Editing a helical minibinder against a bacterial endonuclease

The target is an endonuclease from the candidate phyla of bacteria, or possibly one domain of it: MYYVYILRSGSNNKYYIGYTSDLNQRIKSHNSGRNKSTKVGIPWKVVHNEQFEDKKSAWLREKQIKDYKGGEAFKKLINGGVA

The starting design is a 94-residue minibinder: QSFKELARAALKAIPKIKVVLRKLNRVMATIRAVRGDKKLLRRANNRLGDLEDEDDALSDIVNSAMKKMAKIAGGGGRRALRALSRKYARVFEQ

Structure prediction before any mutation:
């Protein structure tokens, strides 16, 4: 089981997109400061996640979401999680 | 950094990503098989986190290099960039 996730930084309001096999442990890892890419944006909160049965599907979805480049499709994901 | 140097950095990182993904598959198999052994499960989850950190770092090298290559690529450079992108995608076809 794999997850594609979107984090929002509480400190700089930036977003981070990734995939993982254990969402809870991965969020704790990002908030612990071990990952150089996310260290400056601690604390991070999950604003969206999607579940997949295989790694390739999760990776393809992560790439697709990154290709939205913060546009309307991206905004729907992070706002649709509220709806 | 030149287009050639960026391509070399990405080409060096891609086979390392393949190795990390194989290790991730093994750790995931361990996690699925382990029931009731909390110590073993905790160690497997810690290793999973380390491997995912390594995957993130290597993928960052590839994606950053490809993004910079796309900014400086002329017409001829785009073919090389597409070939690199396809090589990267193939590591996920297992």
């Amino acid at each position: 089981m794999y997850y594609v996730y979107i984090l929002r930084s509480g400190s700089n309001n930036k977003y981070y997109i990734g995939y993982t096999s254990d969402l809870n442990q991965r969020i704790k890892s990002h908030n612990s400061g071990r990952n150089k890419s996310t260290k400056v944006g601690i604390p991070w909160k999950v604003v969206h996640n999607e579940q997949f049965e295989d790694k390739k599907s999760a990776w393809l979805r992560e790439k697709q979401i990154k290709d939205y480049k913060g546009g309307e499709a991206f905004k729907k994901l992070i706002n649709g999680g509220v709806a | 950094q030149s287009f050639k140097e960026l391509a070399r950095a990405a080409l060096k990182a891609i086979p390392k990503i393949k190795v990390v993904l194989r290790k991730l598959n093994r750790v995931m198999a361990t996690i699925r098989a382990v029931r009731g052994d909390k110590k073993l499960l905790r160690r497997a989850n810690n290793r999973l986190g380390d491997l995912e950190d390594e995957d993130d770092a290597l993928s960052d090298i590839v994606n950053s290099a490809m993004k910079k290559m796309a900014k400086i690529a002329g017409g001829g450079g785009r073919r090389a960039l597409r070939a690199l992108s396809r090589k990267y995608a193939r590591v996920f076809e297992q």

The site on the target is rich in positive charge, with Arg26, Arg34 and several lysines around the aromatic rings of Tyr19 and Trp59. The binder's second helix supplies most of the polar contacts, flanked by the first and third. Every structure here is computed, and every verdict on binding is a prediction drawn from a modeled interface, with nothing measured.

In the first mutant, E52S renders the binder less potent at binding the target, by prediction. The binder's Glu52 hydrogen bonds to the target's Thr20 and Ser21 and rests against Arg26. Serine is shorter and uncharged, so it probably cannot span that gap, and the mutant cannot be placed reliably on the target.

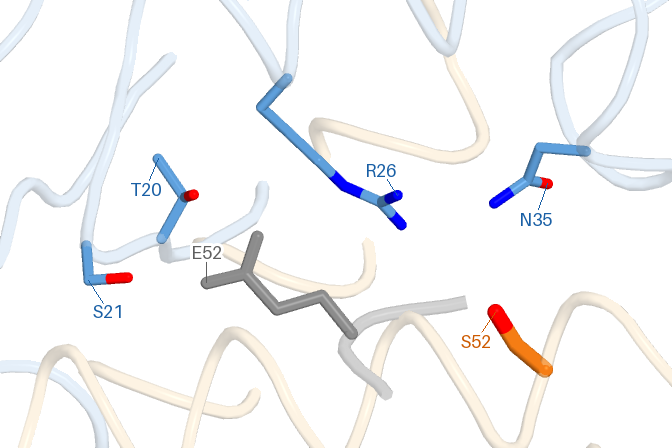
E52S overlaid on the earlier pose near Thr20, Ser21 and Arg26, with the old side chain gray, the new one orange and target residues blue. Throughout, dashed lines are the polar contacts of just the one model drawn; the text follows the consensus of the predictions, so the two can differ.

The L48A substitution is predicted to be about neutral for affinity. Leu48, on the second helix, only grazes the target's Ser21, so trimming it may cost little. The mutant's position on the target is uncertain, though, and the working design keeps its leucine.

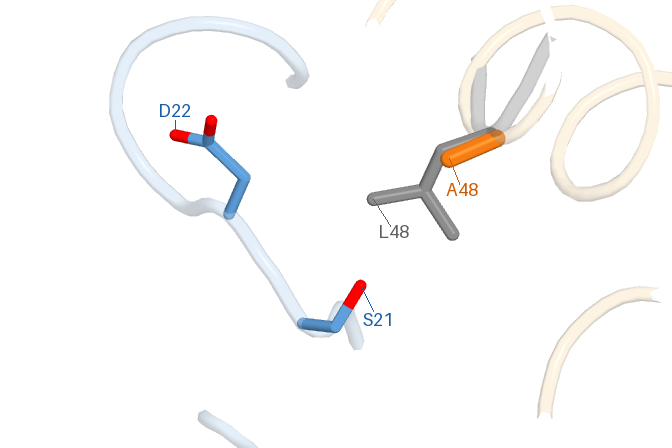
L48A overlaid on the earlier pose, beside the target's Ser21 and Asp22.

The D55I variant of the binder loses predicted affinity. Asp55, further along the same helix, hydrogen bonds to the target's Tyr19. Isoleucine's hydrocarbon side chain offers neither a hydrogen bond nor a charge, and no dependable model of the complex emerges.

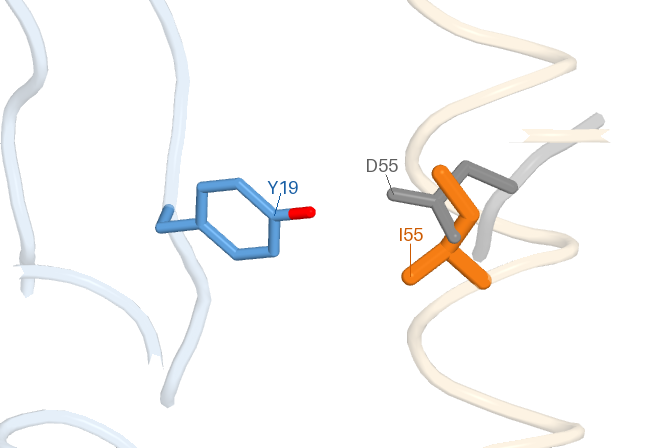
D55I and the target's Tyr19.

Summary for L24F: a predicted setback. Leu24, on the first helix, just brushes the target's Lys55. A bulky, rigid phenyl ring may be hard to accommodate there, but with the mutant's placement unresolved, the contacts do not explain the loss.

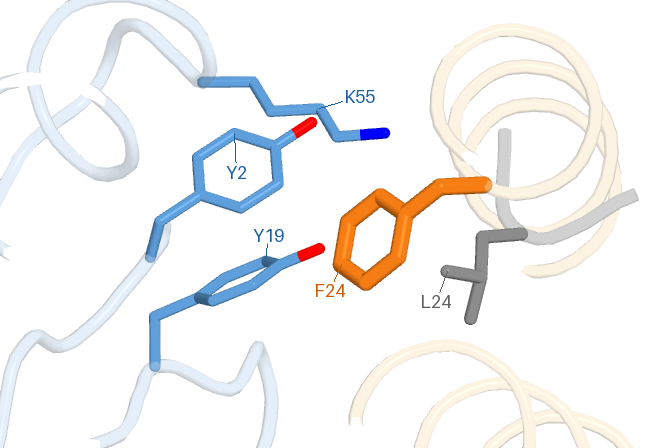
L24F with the target's Tyr2, Tyr19 and Lys55.

The E52M variant's modeled grip on the target is looser than before. Methionine has roughly glutamate's reach but lacks the carboxylate that bonds to the target's Thr20 and Ser21. Its binding arrangement is unclear, and length alone seems insufficient here.

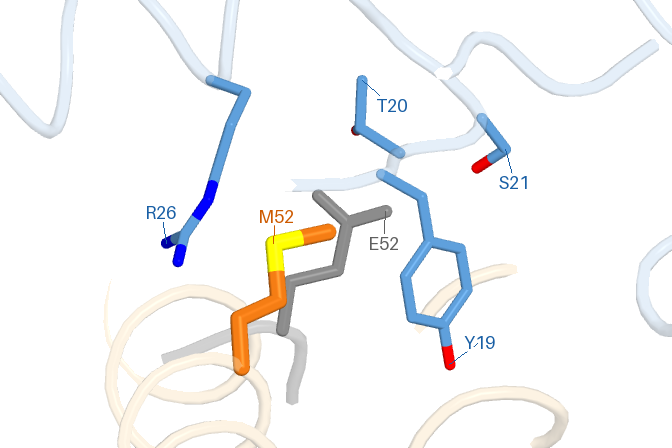
E52M among the target's Tyr19, Thr20, Ser21 and Arg26.

D53L is expected to render the binder less potent. Asp53, on the second helix, forms a salt bridge with the target's Arg26. Leucine is similar in shape but cannot pair with a charge, a likely reason for the loss, although the mutant has no trustworthy bound model to confirm it.

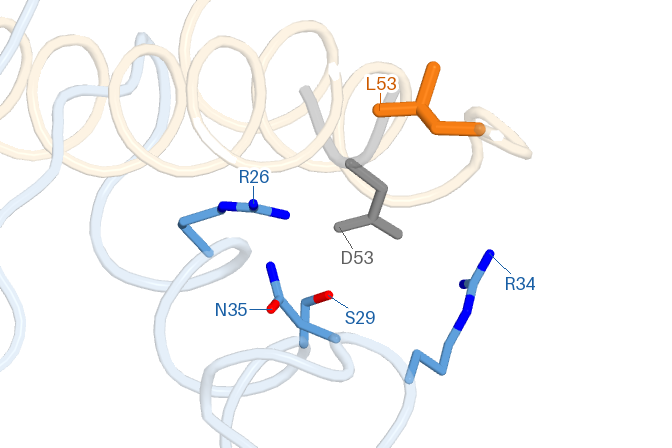
D53L overlaid on the earlier pose, near the target's Arg26, Ser29, Arg34 and Asn35.

The E52D substitution reduces predicted affinity. Aspartate keeps the negative charge but is one carbon shorter, and again the binder finds no clear seat. Taken with methionine, this suggests that reaching the target's Thr20 and Ser21 takes both glutamate's length and its acidic tip.

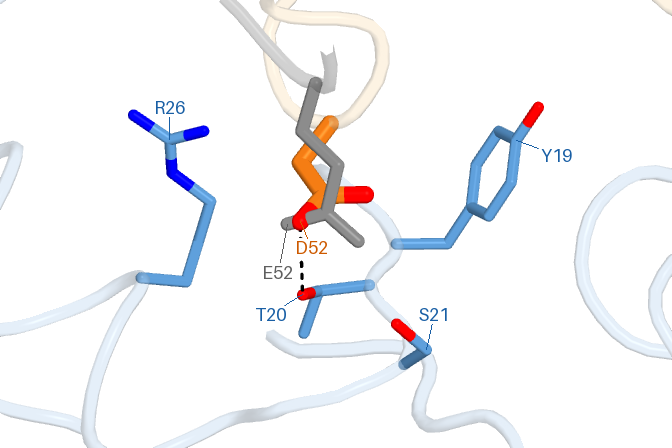
E52D with the target's Tyr19, Thr20, Ser21 and Arg26.

The N63D variant gains predicted affinity. Position 63 of the binder, on the second helix, makes only glancing contact with the target's Lys66, both before and after. No new bond explains the gain, but an added negative charge plausibly suits the nearby lysines, since electrostatic attraction acts at a distance. N63D enters the working design.

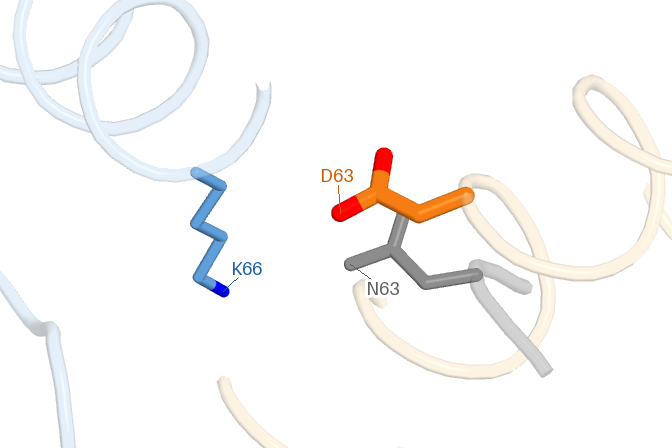
N63D beside the target's Lys66.

Summary for E52N: a large predicted setback. In the updated working design, Glu52 hydrogen bonds to the target's Thr20 and forms a salt bridge with Arg26, lying against both. Asparagine can still hydrogen bond, but it gives up reach and charge together, and its complex is too uncertain to interpret.

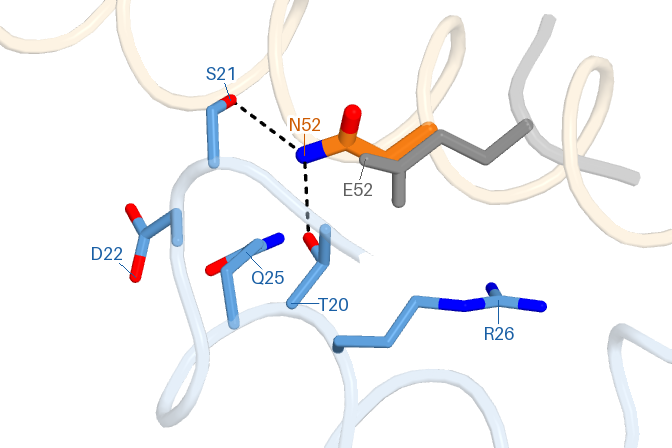
E52N with the target's Thr20, Ser21, Asp22, Gln25 and Arg26.

The F92Y variant's computed grip is much tighter than before. On the third helix, both the old ring and the new nestle against the target's Lys55, Lys56 and Trp59. Elsewhere, the binder's Asn45 picks up contact with the target's Gln25, and Asn46 with Arg34, while the binder's Asp56 loses a hydrogen bond to Asn35 and draws near the like-charged Glu62.

Tyrosine keeps the aromatic face and adds a hydroxyl, which may suit a partly polar patch or subtly reseat the binder. The contacts alone do not account for so large a gain. F92Y joins N63D in the working design.

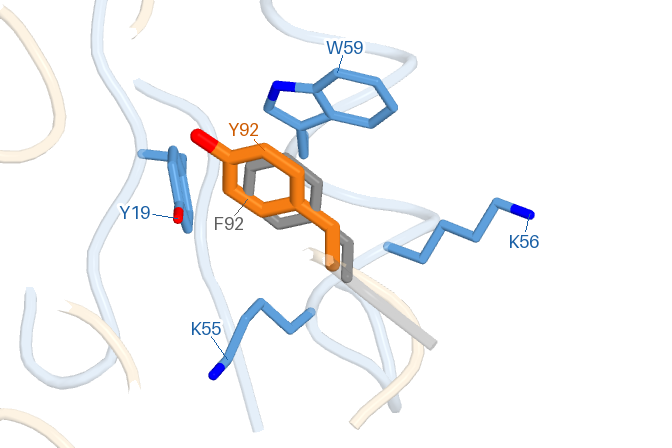
F92Y with the target's Tyr19, Lys55, Lys56 and Trp59.

D53S renders the binder less potent in the prediction. Asp53 now pairs with the target's Arg26 and hydrogen bonds to Asn35. With serine, the binder sits differently, and this residue bonds to the target's Glu62 and Lys66 instead. Since a polar replacement and a greasy one both fall short, the charge pairing with Arg26 probably helps hold the binder in place.

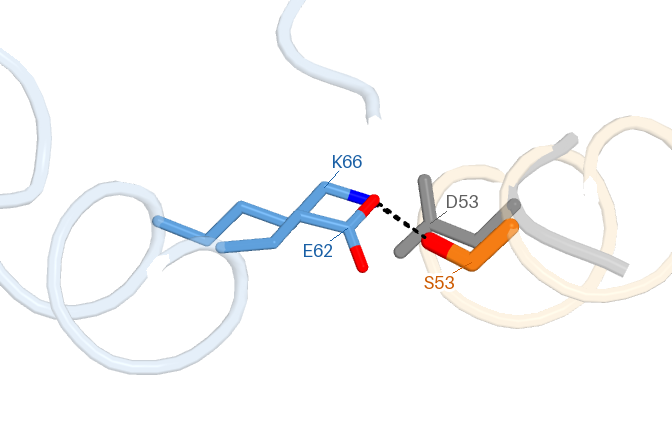
D53S near the target's Glu62 and Lys66, with the old binder overlaid on the new pose.

The D55N substitution sharply reduces predicted affinity. Asparagine is nearly the same size as aspartate and keeps the hydrogen bond to the target's Tyr19, so the contacts show no obvious damage. Like isoleucine, however, it removes a negative charge, which may be what matters on this positive surface. Keeping a hydrogen bond does not guarantee an equivalent residue.

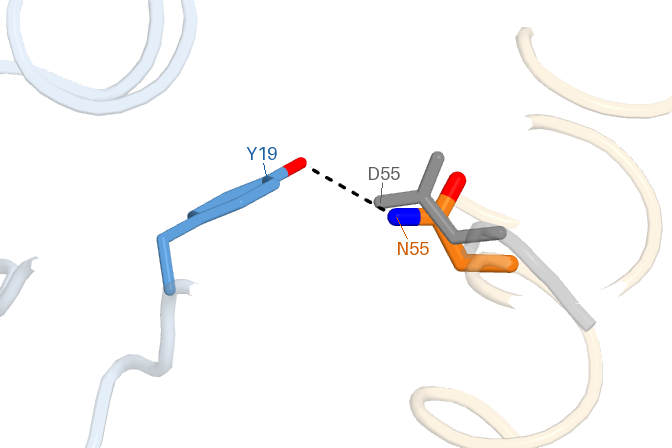
D55N and the target's Tyr19.

The D56R variant loses a great deal of predicted affinity. Asp56, on the second helix, hydrogen bonds to the target's Tyr16 and pairs with Arg26, at the price of sitting near Glu62. Arginine turns that repulsion into a salt bridge, leans on Tyr16 and bonds to the backbone of Ile17. But it forfeits both original bonds and brings positive charge close to the target's Lys66, while the binder's Glu52 stops packing against Arg26. Those losses apparently outweigh the gains.

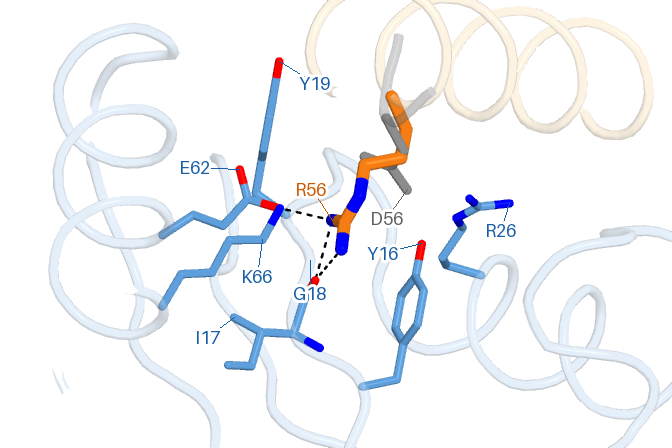
D56R among the target's Tyr16, Ile17, Arg26, Glu62 and Lys66.

Summary for E52L: a large predicted setback. Leucine can offer neither Glu52's hydrogen bond to the target's Thr20 nor its salt bridge to Arg26, and the bound arrangement remains unsettled. As with methionine, hydrophobic bulk seems a poor trade for a carboxylate.

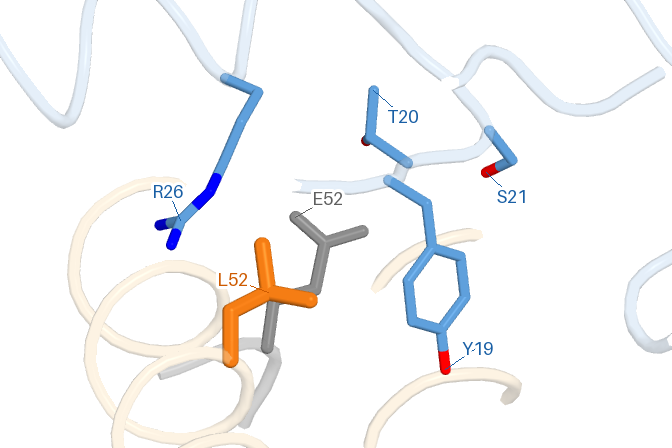
E52L with the target's Tyr19, Thr20, Ser21 and Arg26.

The N45Q variant's predicted grip is tighter than before. Asn45, on the second helix, simply rests against the target's Gln25. Glutamine keeps that contact and adds a hydrogen bond to it, probably because the extra carbon brings its amide within reach. N45Q is carried into the working design.

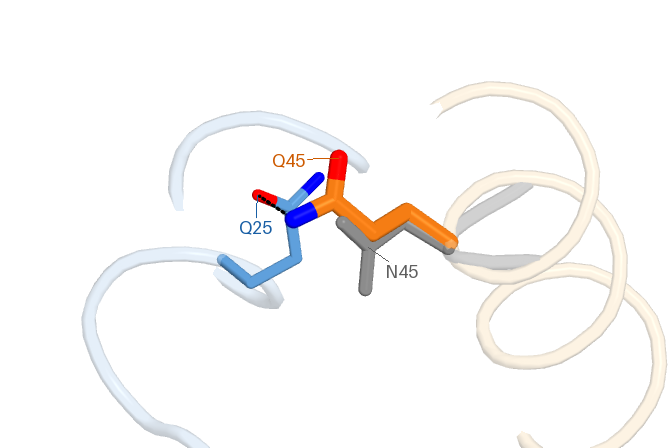
N45Q beside the target's Gln25.

D56H renders the binder far less potent, according to the model. Histidine lies against the target's Tyr16 and hydrogen bonds to Glu62, and the binder's Glu52 gains a bond to the backbone of the target's Ser21. Yet, like arginine, histidine loses the salt bridge to Arg26 and the hydrogen bond to Tyr16. These seem worth more than relief from the repulsion with Glu62.

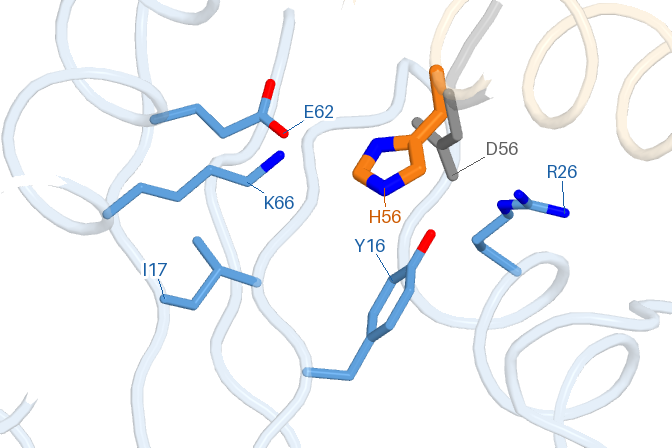
D56H with the target's Tyr16, Ile17, Arg26, Glu62 and Lys66.

The best design overall carries N45Q, N63D and F92Y, and is predicted to bind far better than the start, with a confidently modeled interface: QSFKELARAALKAIPKIKVVLRKLNRVMATIRAVRGDKKLLRRAQNRLGDLEDEDDALSDIVDSAMKKMAKIAGGGGRRALRALSRKYARVYEQ

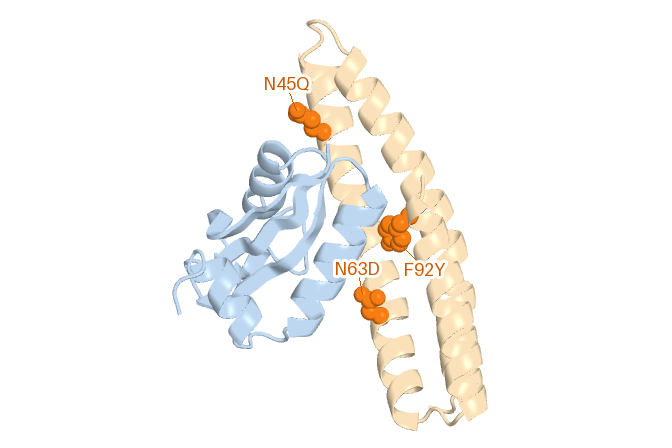
The final complex, with the target pale blue, the binder pale orange and side chains that differ from the start as orange spheres.

For this target, the predictions favor an acidic second helix. The binder's Glu52, Asp53 and Asp56 converge on the target's Arg26, while also hydrogen bonding to Thr20, Asn35 and Tyr16, respectively. Position 52 appears to need glutamate's full length, and position 55 favors aspartate beside the target's Tyr19. Aspartate is also preferred at 63, where the final model pairs it with the target's Lys63. The binder's Asp50 and Asp60 extend the pattern to the target's Arg34 and Lys66, though neither was varied.

Beyond the acids, the predictions favor glutamine at 45, long enough to bond with the target's Gln25, and tyrosine at 92, set against the target's Tyr19, Lys55, Lys56 and Trp59. They disfavor enlarging the binder's Leu24 to phenylalanine, shortening Glu52, and neutralizing or reversing the central acids, even when the replacement keeps a hydrogen bond or makes new ones.